Engineer: How does a small protein grip a surface that mixes greasy methionine and aromatic side chains with charged arginines and polar loops? The target is methylated-DNA--protein-cysteine methyltransferase from Bacillota, and the design is a 90-residue minibinder.

Target sequence: MNKTFYYETKIGKIGITEDGKAITNIYFGESPSKDINLIETPLLKEAYKQLQEYFHGKRKTFQLPLAPKGTDFQQKVWEALRKIPYGSTCSYKDVAIKIGNINACRAVGMANNRNPIPIIIPCHRVIGTNGKLVGYGGGLKIKEMLLKIENKD

Starting binder: MSKLEKRLKKLEEFLYKNYSKEELIEQLEFLRNIVSEDEVDYESMSKEELAEEVVKYFKDFAEENKDIKDILEKKEGQEVIEKIKKILNQ

Folding the sequences together gives this model.
Amino acid sequence: MNKTFYYETKIGKIGITEDGKAITNIYFGESPSKDINLIETPLLKEAYKQLQEYFHGKRKTFQLPLAPKGTDFQQKVWEALRKIPYGSTCSYKDVAIKIGNINACRAVGMANNRNPIPIIIPCHRVIGTNGKLVGYGGGLKIKEMLLKIENKD
Amino acid sequence: MSKLEKRLKKLEEFLYKNYSKEELIEQLEFLRNIVSEDEVDYESMSKEELAEEVVKYFKDFAEENKDIKDILEKKEGQEVIEKIKKILNQ
Repeated sequence: MNKTFYYETKIGKIGITEDGKAITNIYFGESPSKDINLIETPLLKEAYKQLQEYFHGKRKTFQLPLAPKGTDFQQKVWEALRKIPYGSTCSYKDVAIKIGNINACRAVGMANNRNPIPIIIPCHRVIGTNGKLVGYGGGLKIKEMLLKIENKD
Repeated sequence: MSKLEKRLKKLEEFLYKNYSKEELIEQLEFLRNIVSEDEVDYESMSKEELAEEVVKYFKDFAEENKDIKDILEKKEGQEVIEKIKKILNQ
């Protein structure tokens, strides 16, 4: 049974959902689902703690069990995103190459936008080939804030 | 030419015949946002080019989405547009 709790952060209100074993979702603002079980669990508290450490520049990597739901292709994309180092960025084409299908840039873009666990799966580290910020599920302002946190030096 | 390529050409013709230029641009803006691509000057493109680009998006999605591929292979006309957009909005 999925459990969700909301937290206030420097980037605004976020919701975190877990399935009893692993984190499944992060929402910017309210969850779109109306049938939520609003319970703060030990796992959600730990996720929030690690996110707060990240927001304050004290954490560069996350040690949390993740269970994002998606197709096999989406899982490949999200796994490739997890390998993008803190403070680094890459293009959608770079991700397509890493998953072994250079012609899949549009599919990669769609998978990146559908990332259910943003921040922890770092979809914000993917930028356009011209270096411009393009699309992000939480809005471009949040993407800019996350990249600014990571590029504080 | 494969069966899928022939069906994509029919879909392209359907879009050209049944959508206005403005409606095609609206579809392309939606599709571009789904994949987080850079802005495009669609007004400079011909109606034929716009219809081709919509179909290219669908073809590209079908490479990595079996449900979209099945729709392209089995459905026709407006039903294709509606069903694919439903998947993309999930």

Analyst: In general, it must cover nonpolar surface while giving partners to any polar groups it takes out of water. All structures and binding outcomes discussed here are computed, not measured.

Engineer: What does Tyr19Met/Asp60Glu do to the binder?

Analyst: It is predicted to bind more weakly, so the starting design remains the parent, our best so far. Loop residue Tyr19 has no steady target contact, while Asp60 in helix 3 forms a salt bridge with target Arg106. A longer acid may fit less well, but the variant cannot be placed reliably, and either mutation could be responsible.

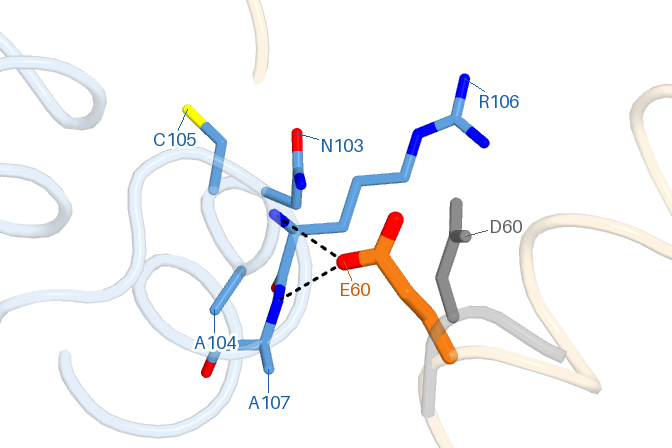
Asp60Glu near target Arg106, with the old side chain gray, the new one orange and target residues blue. In every panel, a dashed line is a polar contact in that particular model; a bond that most other predictions lack is treated as absent in the text.

Engineer: And Ile34Trp/Ser36Leu?

Analyst: The pair is predicted to be harmless but no improvement, and the parent stays. In helix 2, Trp34 keeps isoleucine's contact with target Met110 and adds Gly109, but loses a backbone hydrogen bond to Asn113. In the following loop, Leu36 trades serine's bond to target Asn113 for packing against Val126 and Ile127. Added packing may offset hydrogen bonds lost here and elsewhere.

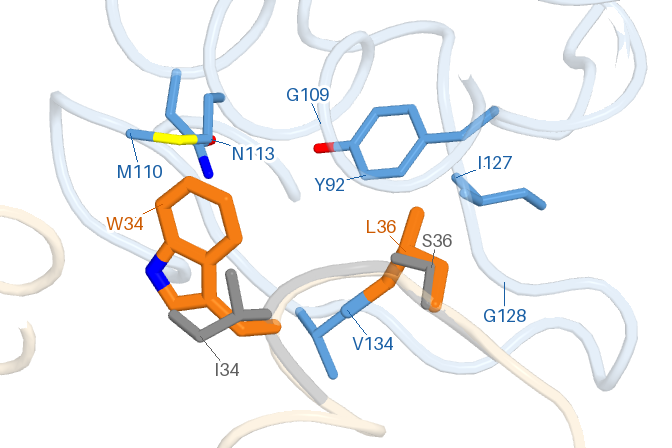
Ile34Trp/Ser36Leu near target Tyr92, Met110 and Asn113, with the old binder overlaid on the new pose.

Engineer: How does Ser36Asn/Phe61His fare?

Analyst: It is predicted to be harmful and is dropped. The parent's Ser36 touches target Tyr92 and Val134, and Phe61 in helix 3 rests on target Met110. Histidine may be too polar for that neighbor, though there is no dependable pose to support this.

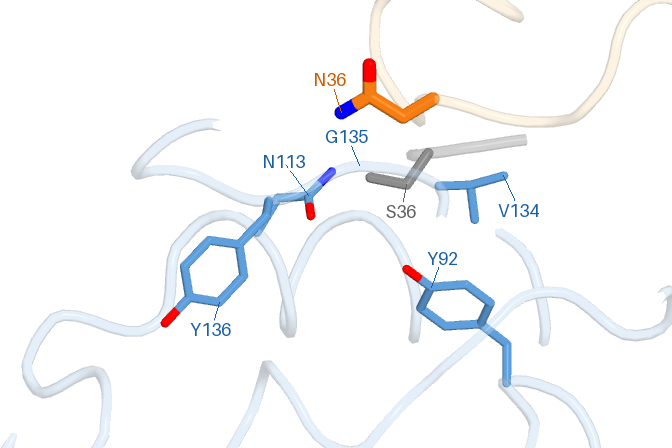
Ser36Asn beside target Tyr92, Asn113 and Val134.

Engineer: What about Tyr57Phe/Asn65Tyr?

Analyst: This variant is predicted to bind far more tightly and becomes the parent. Position 57 in helix 3 lies against target Arg106 with either ring. Loop residue Asn65 has no steady contact, whereas Tyr65 reaches target Phe73, Gln74, Ala107 and Met110 and hydrogen-bonds to the backbone of Ala107 and Ala111. A ring that covers surface while anchoring its hydroxyl plausibly explains the gain, but the trial does not separate the mutations.

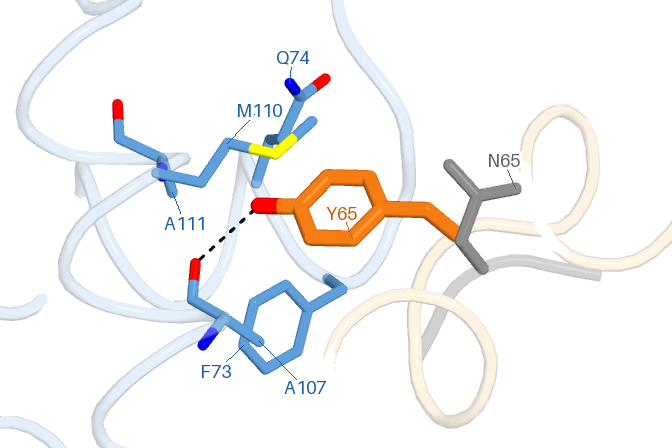
Asn65Tyr among target Phe73, Gln74, Ala107, Met110 and Ala111.

Engineer: What happens with Glu64Tyr?

Analyst: Weaker binding is predicted, so Glu64 stays. From helix 3, the glutamate touches target Phe73 and Ala107 and hydrogen-bonds to Asn101. Tyrosine touches more of the target but loses that bond, suggesting that extra bulk does not replace it.

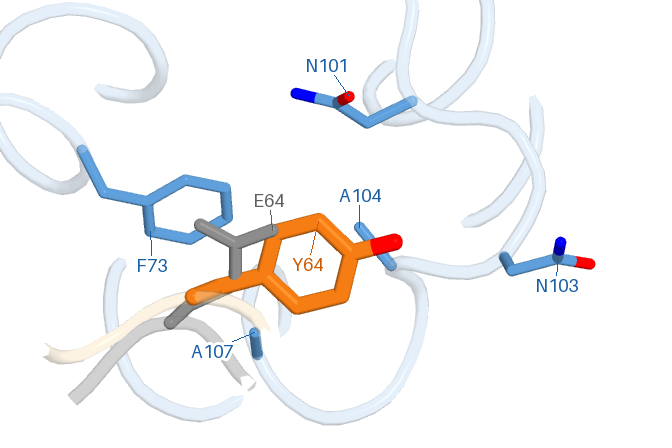
Glu64Tyr near target Phe73, Asn101, Ala104 and Ala107.

Engineer: And Phe61Asp?

Analyst: It is predicted to be very harmful and is discarded. In this parent, Phe61 lies against target Arg106 and Met110, while the variant has no reliable placement. Despite the nearby arginine, the position probably needs nonpolar surface, and a carboxylate is costly to bury.

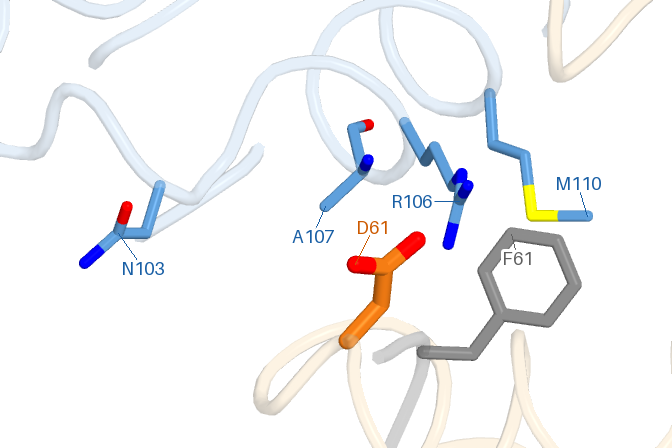
Phe61Asp beside target Arg106, Ala107 and Met110.

Engineer: How about Val35Ile/Lys56Asp?

Analyst: The variant is predicted to bind more weakly, leaving the parent unchanged. In helix 2, Ile35 extends valine's contact with target Arg106 to Gly109 and Met110. In helix 3, Asp56 removes a positive charge near that arginine but only grazes it. Both look reasonable, so the contacts do not explain the loss.

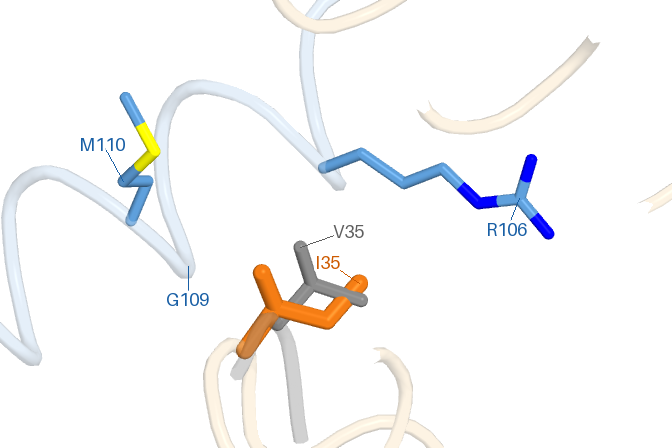
Val35Ile near target Arg106, Gly109 and Met110.

Engineer: What does Ser36Glu give?

Analyst: Predicted binding is about the same, so serine stays. Both residues hydrogen-bond to target Tyr92, and glutamate adds bonds to Asn112 and Asn113. These may merely repay the cost of taking its charge out of water.

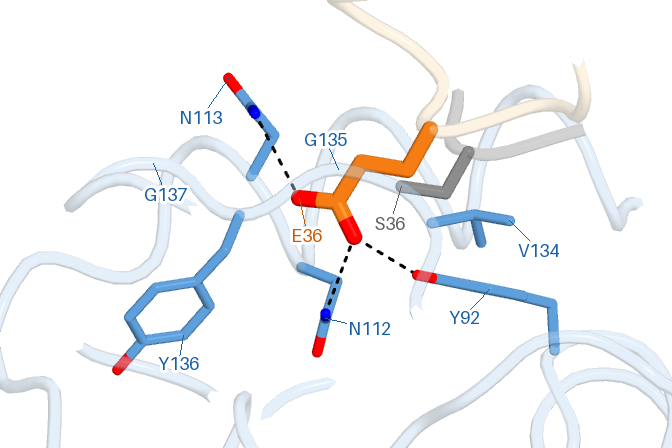
Ser36Glu among target Tyr92, Asn112, Asn113 and Gly135.

Engineer: And Ile34Leu/Phe61Leu?

Analyst: The pair is predicted to be helpful and is carried forward. Both leucines keep contact with target Met110, and Leu61 still touches target Arg106. Binder residues 33, 34 and 36 regain hydrogen bonds to target Asn113, and binder Leu88 replaces Gln90 in bonding to target Arg114. The new shapes may seat the binder better, though neither can be credited alone.

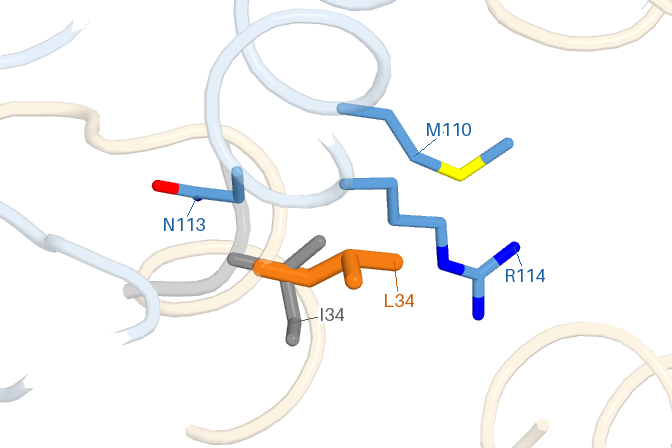
Ile34Leu beside target Met110, Asn113 and Arg114.

Engineer: What comes of Glu64Asn?

Analyst: It is predicted to bind far more weakly and is not kept. Asparagine retains the bond to target Asn101 but gives up packing on Phe73 and Ala107. The binder shifts, losing its backbone bonds to target Asn113. Glutamate's reach may therefore matter along with its hydrogen bonding.

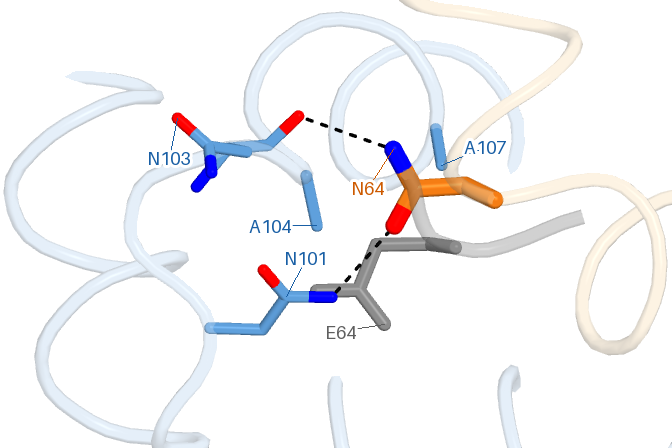
Glu64Asn near target Asn101, Asn103 and Ala104, with the old binder overlaid on the new pose.

Engineer: How does Leu61Ile/Tyr65Arg do?

Analyst: Much weaker binding is predicted, and the parent stands. No trustworthy pose emerges. Arginine may be a poor substitute for the tyrosine ring against target Phe73 and Met110, but isoleucine's different branching could also disturb the fit.

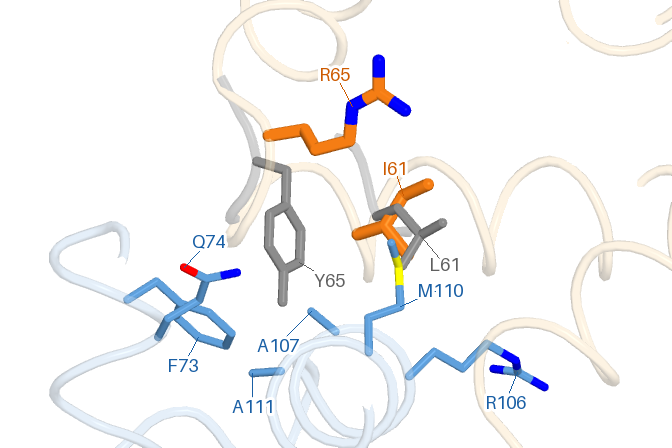
Leu61Ile/Tyr65Arg near target Phe73, Arg106, Ala107 and Met110.

Engineer: And Glu37Val/Glu64Gly?

Analyst: This pair is predicted to be very harmful and is dropped. In the loop, Val37 still touches target Arg106 but cannot make glutamate's salt bridge. Gly64 hardly reaches target Phe73 and Ala107 and loses the bond to Asn101. Either loss could contribute.

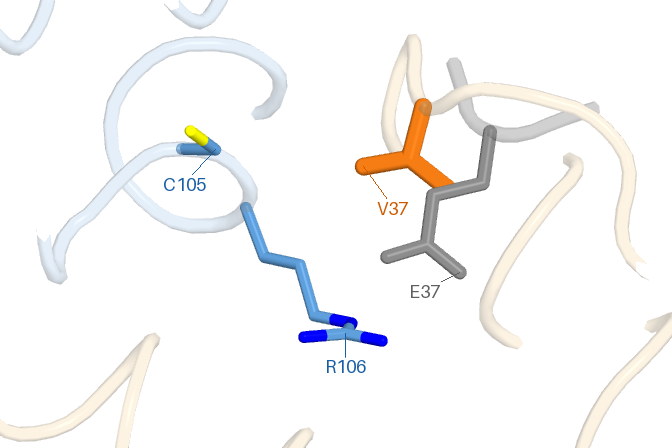
Glu37Val beside target Cys105 and Arg106.

Engineer: What about Leu34Phe/Lys56Arg?

Analyst: It is predicted to bind more weakly, so the parent holds. Phe34 stays on target Met110, but binder residues 33, 34 and 36 lose their hydrogen bonds to target Asn113. Arg56, positive like the lysine it replaces, only brushes target Arg106. New polar contacts with target Thr129 and Lys132 apparently do not compensate.

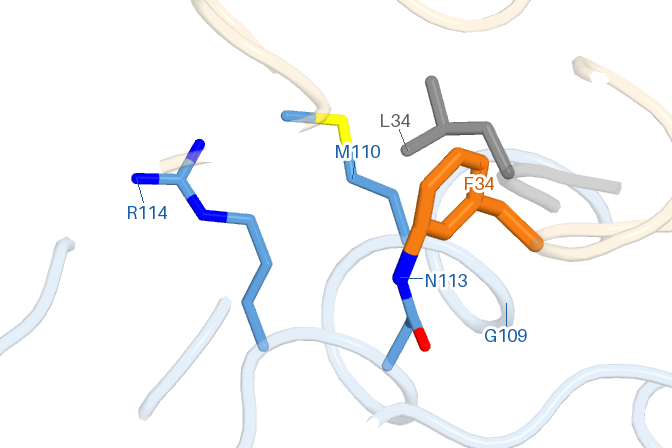
Leu34Phe near target Gly109, Met110, Asn113 and Arg114.

Engineer: What follows from Glu37Arg/Phe57Leu?

Analyst: The variant is predicted to bind far more weakly and is set aside. Both original residues lie against target Arg106, with Glu37 pairing with its charge. Repulsion from Arg37 is a plausible cause, but the pose is uncertain and the ring at 57 is removed too.

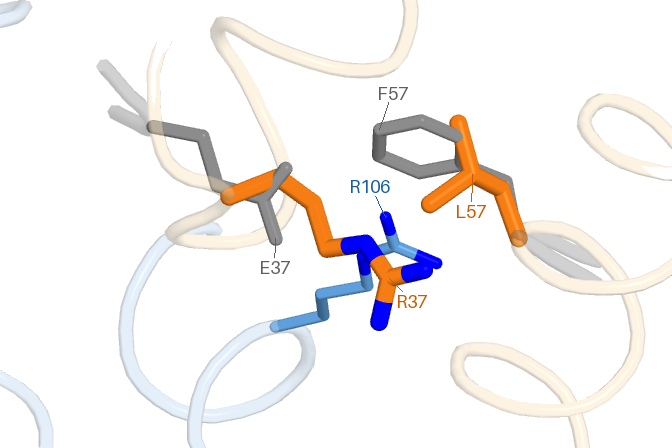
Glu37Arg/Phe57Leu around target Arg106, with the variant overlaid on the parent's pose.

Engineer: And Ser36Gly?

Analyst: Tighter binding is predicted, making this the parent. Glycine gives up serine's hydrogen bonds to target Tyr92 and Asn113 and makes little contact itself. Binder Leu34 now packs against target Asn113 instead of bonding to it, and binder Asp38 bonds to target Thr129. Glycine's backbone freedom may let the loop settle differently.

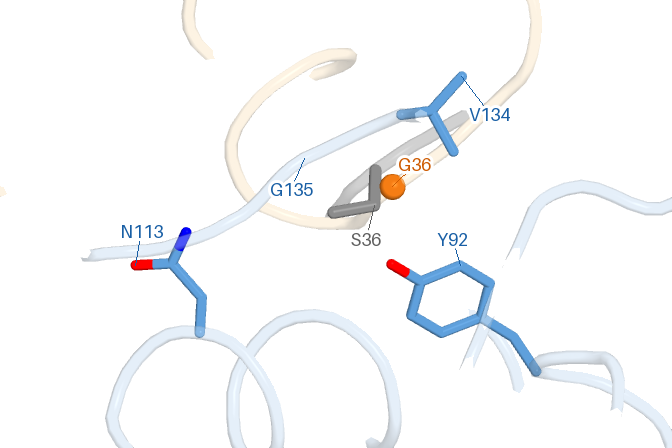
Ser36Gly near target Tyr92, Asn113, Val134 and Gly135.

Engineer: How does Val35Tyr fare?

Analyst: It is predicted to be very harmful, and valine stays. Valine touches target Arg106 and Gly109. Tyrosine leaves the arginine and contacts target Met110, while binder Leu34 loses its hold on that methionine. The large ring may crowd out its neighbor.

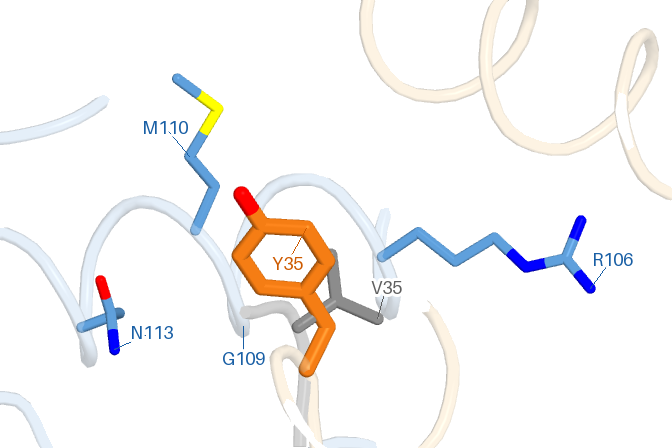
Val35Tyr beside target Arg106, Gly109 and Met110.

Engineer: Which design comes out best overall?

Analyst: The one carrying Ile34Leu/Ser36Gly/Tyr57Phe/Phe61Leu/Asn65Tyr. It is predicted to bind far more tightly than the start, with a confidently modelled interface.

Final binder: MSKLEKRLKKLEEFLYKNYSKEELIEQLEFLRNLVGEDEVDYESMSKEELAEEVVKFFKDLAEEYKDIKDILEKKEGQEVIEKIKKILNQ

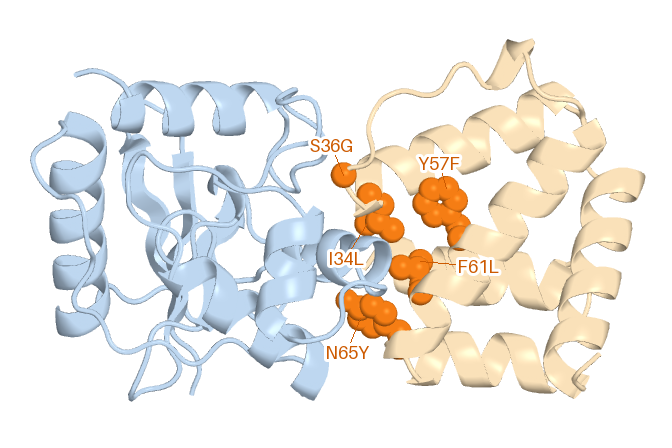
The final complex, with the target pale blue, the binder pale orange and side chains that differ from the start as orange spheres.

Engineer: So what does this target want from a binder?

Analyst: The predictions favor surrounding target Arg106 with acids, here binder Glu37, Glu53 and Asp60, and with nonpolar packing from Val35, Phe57 and Leu61. They favor binder leucines at 34 and 61 over target Met110, and a tyrosine at 65 that both packs and bonds to the target backbone. Binder position 64 does best as glutamate, spanning target Phe73 and Asn101, and position 36 as glycine.

They argue against aspartate at binder position 61, a large ring at 35, and shortening or enlarging Glu64. Removing the acid at 37 or the ring at 65 also looks unfavorable, though that evidence comes only from paired mutations. Extra contacts alone do not reliably improve predicted binding, so judge each side chain also by what its neighbors gain or lose.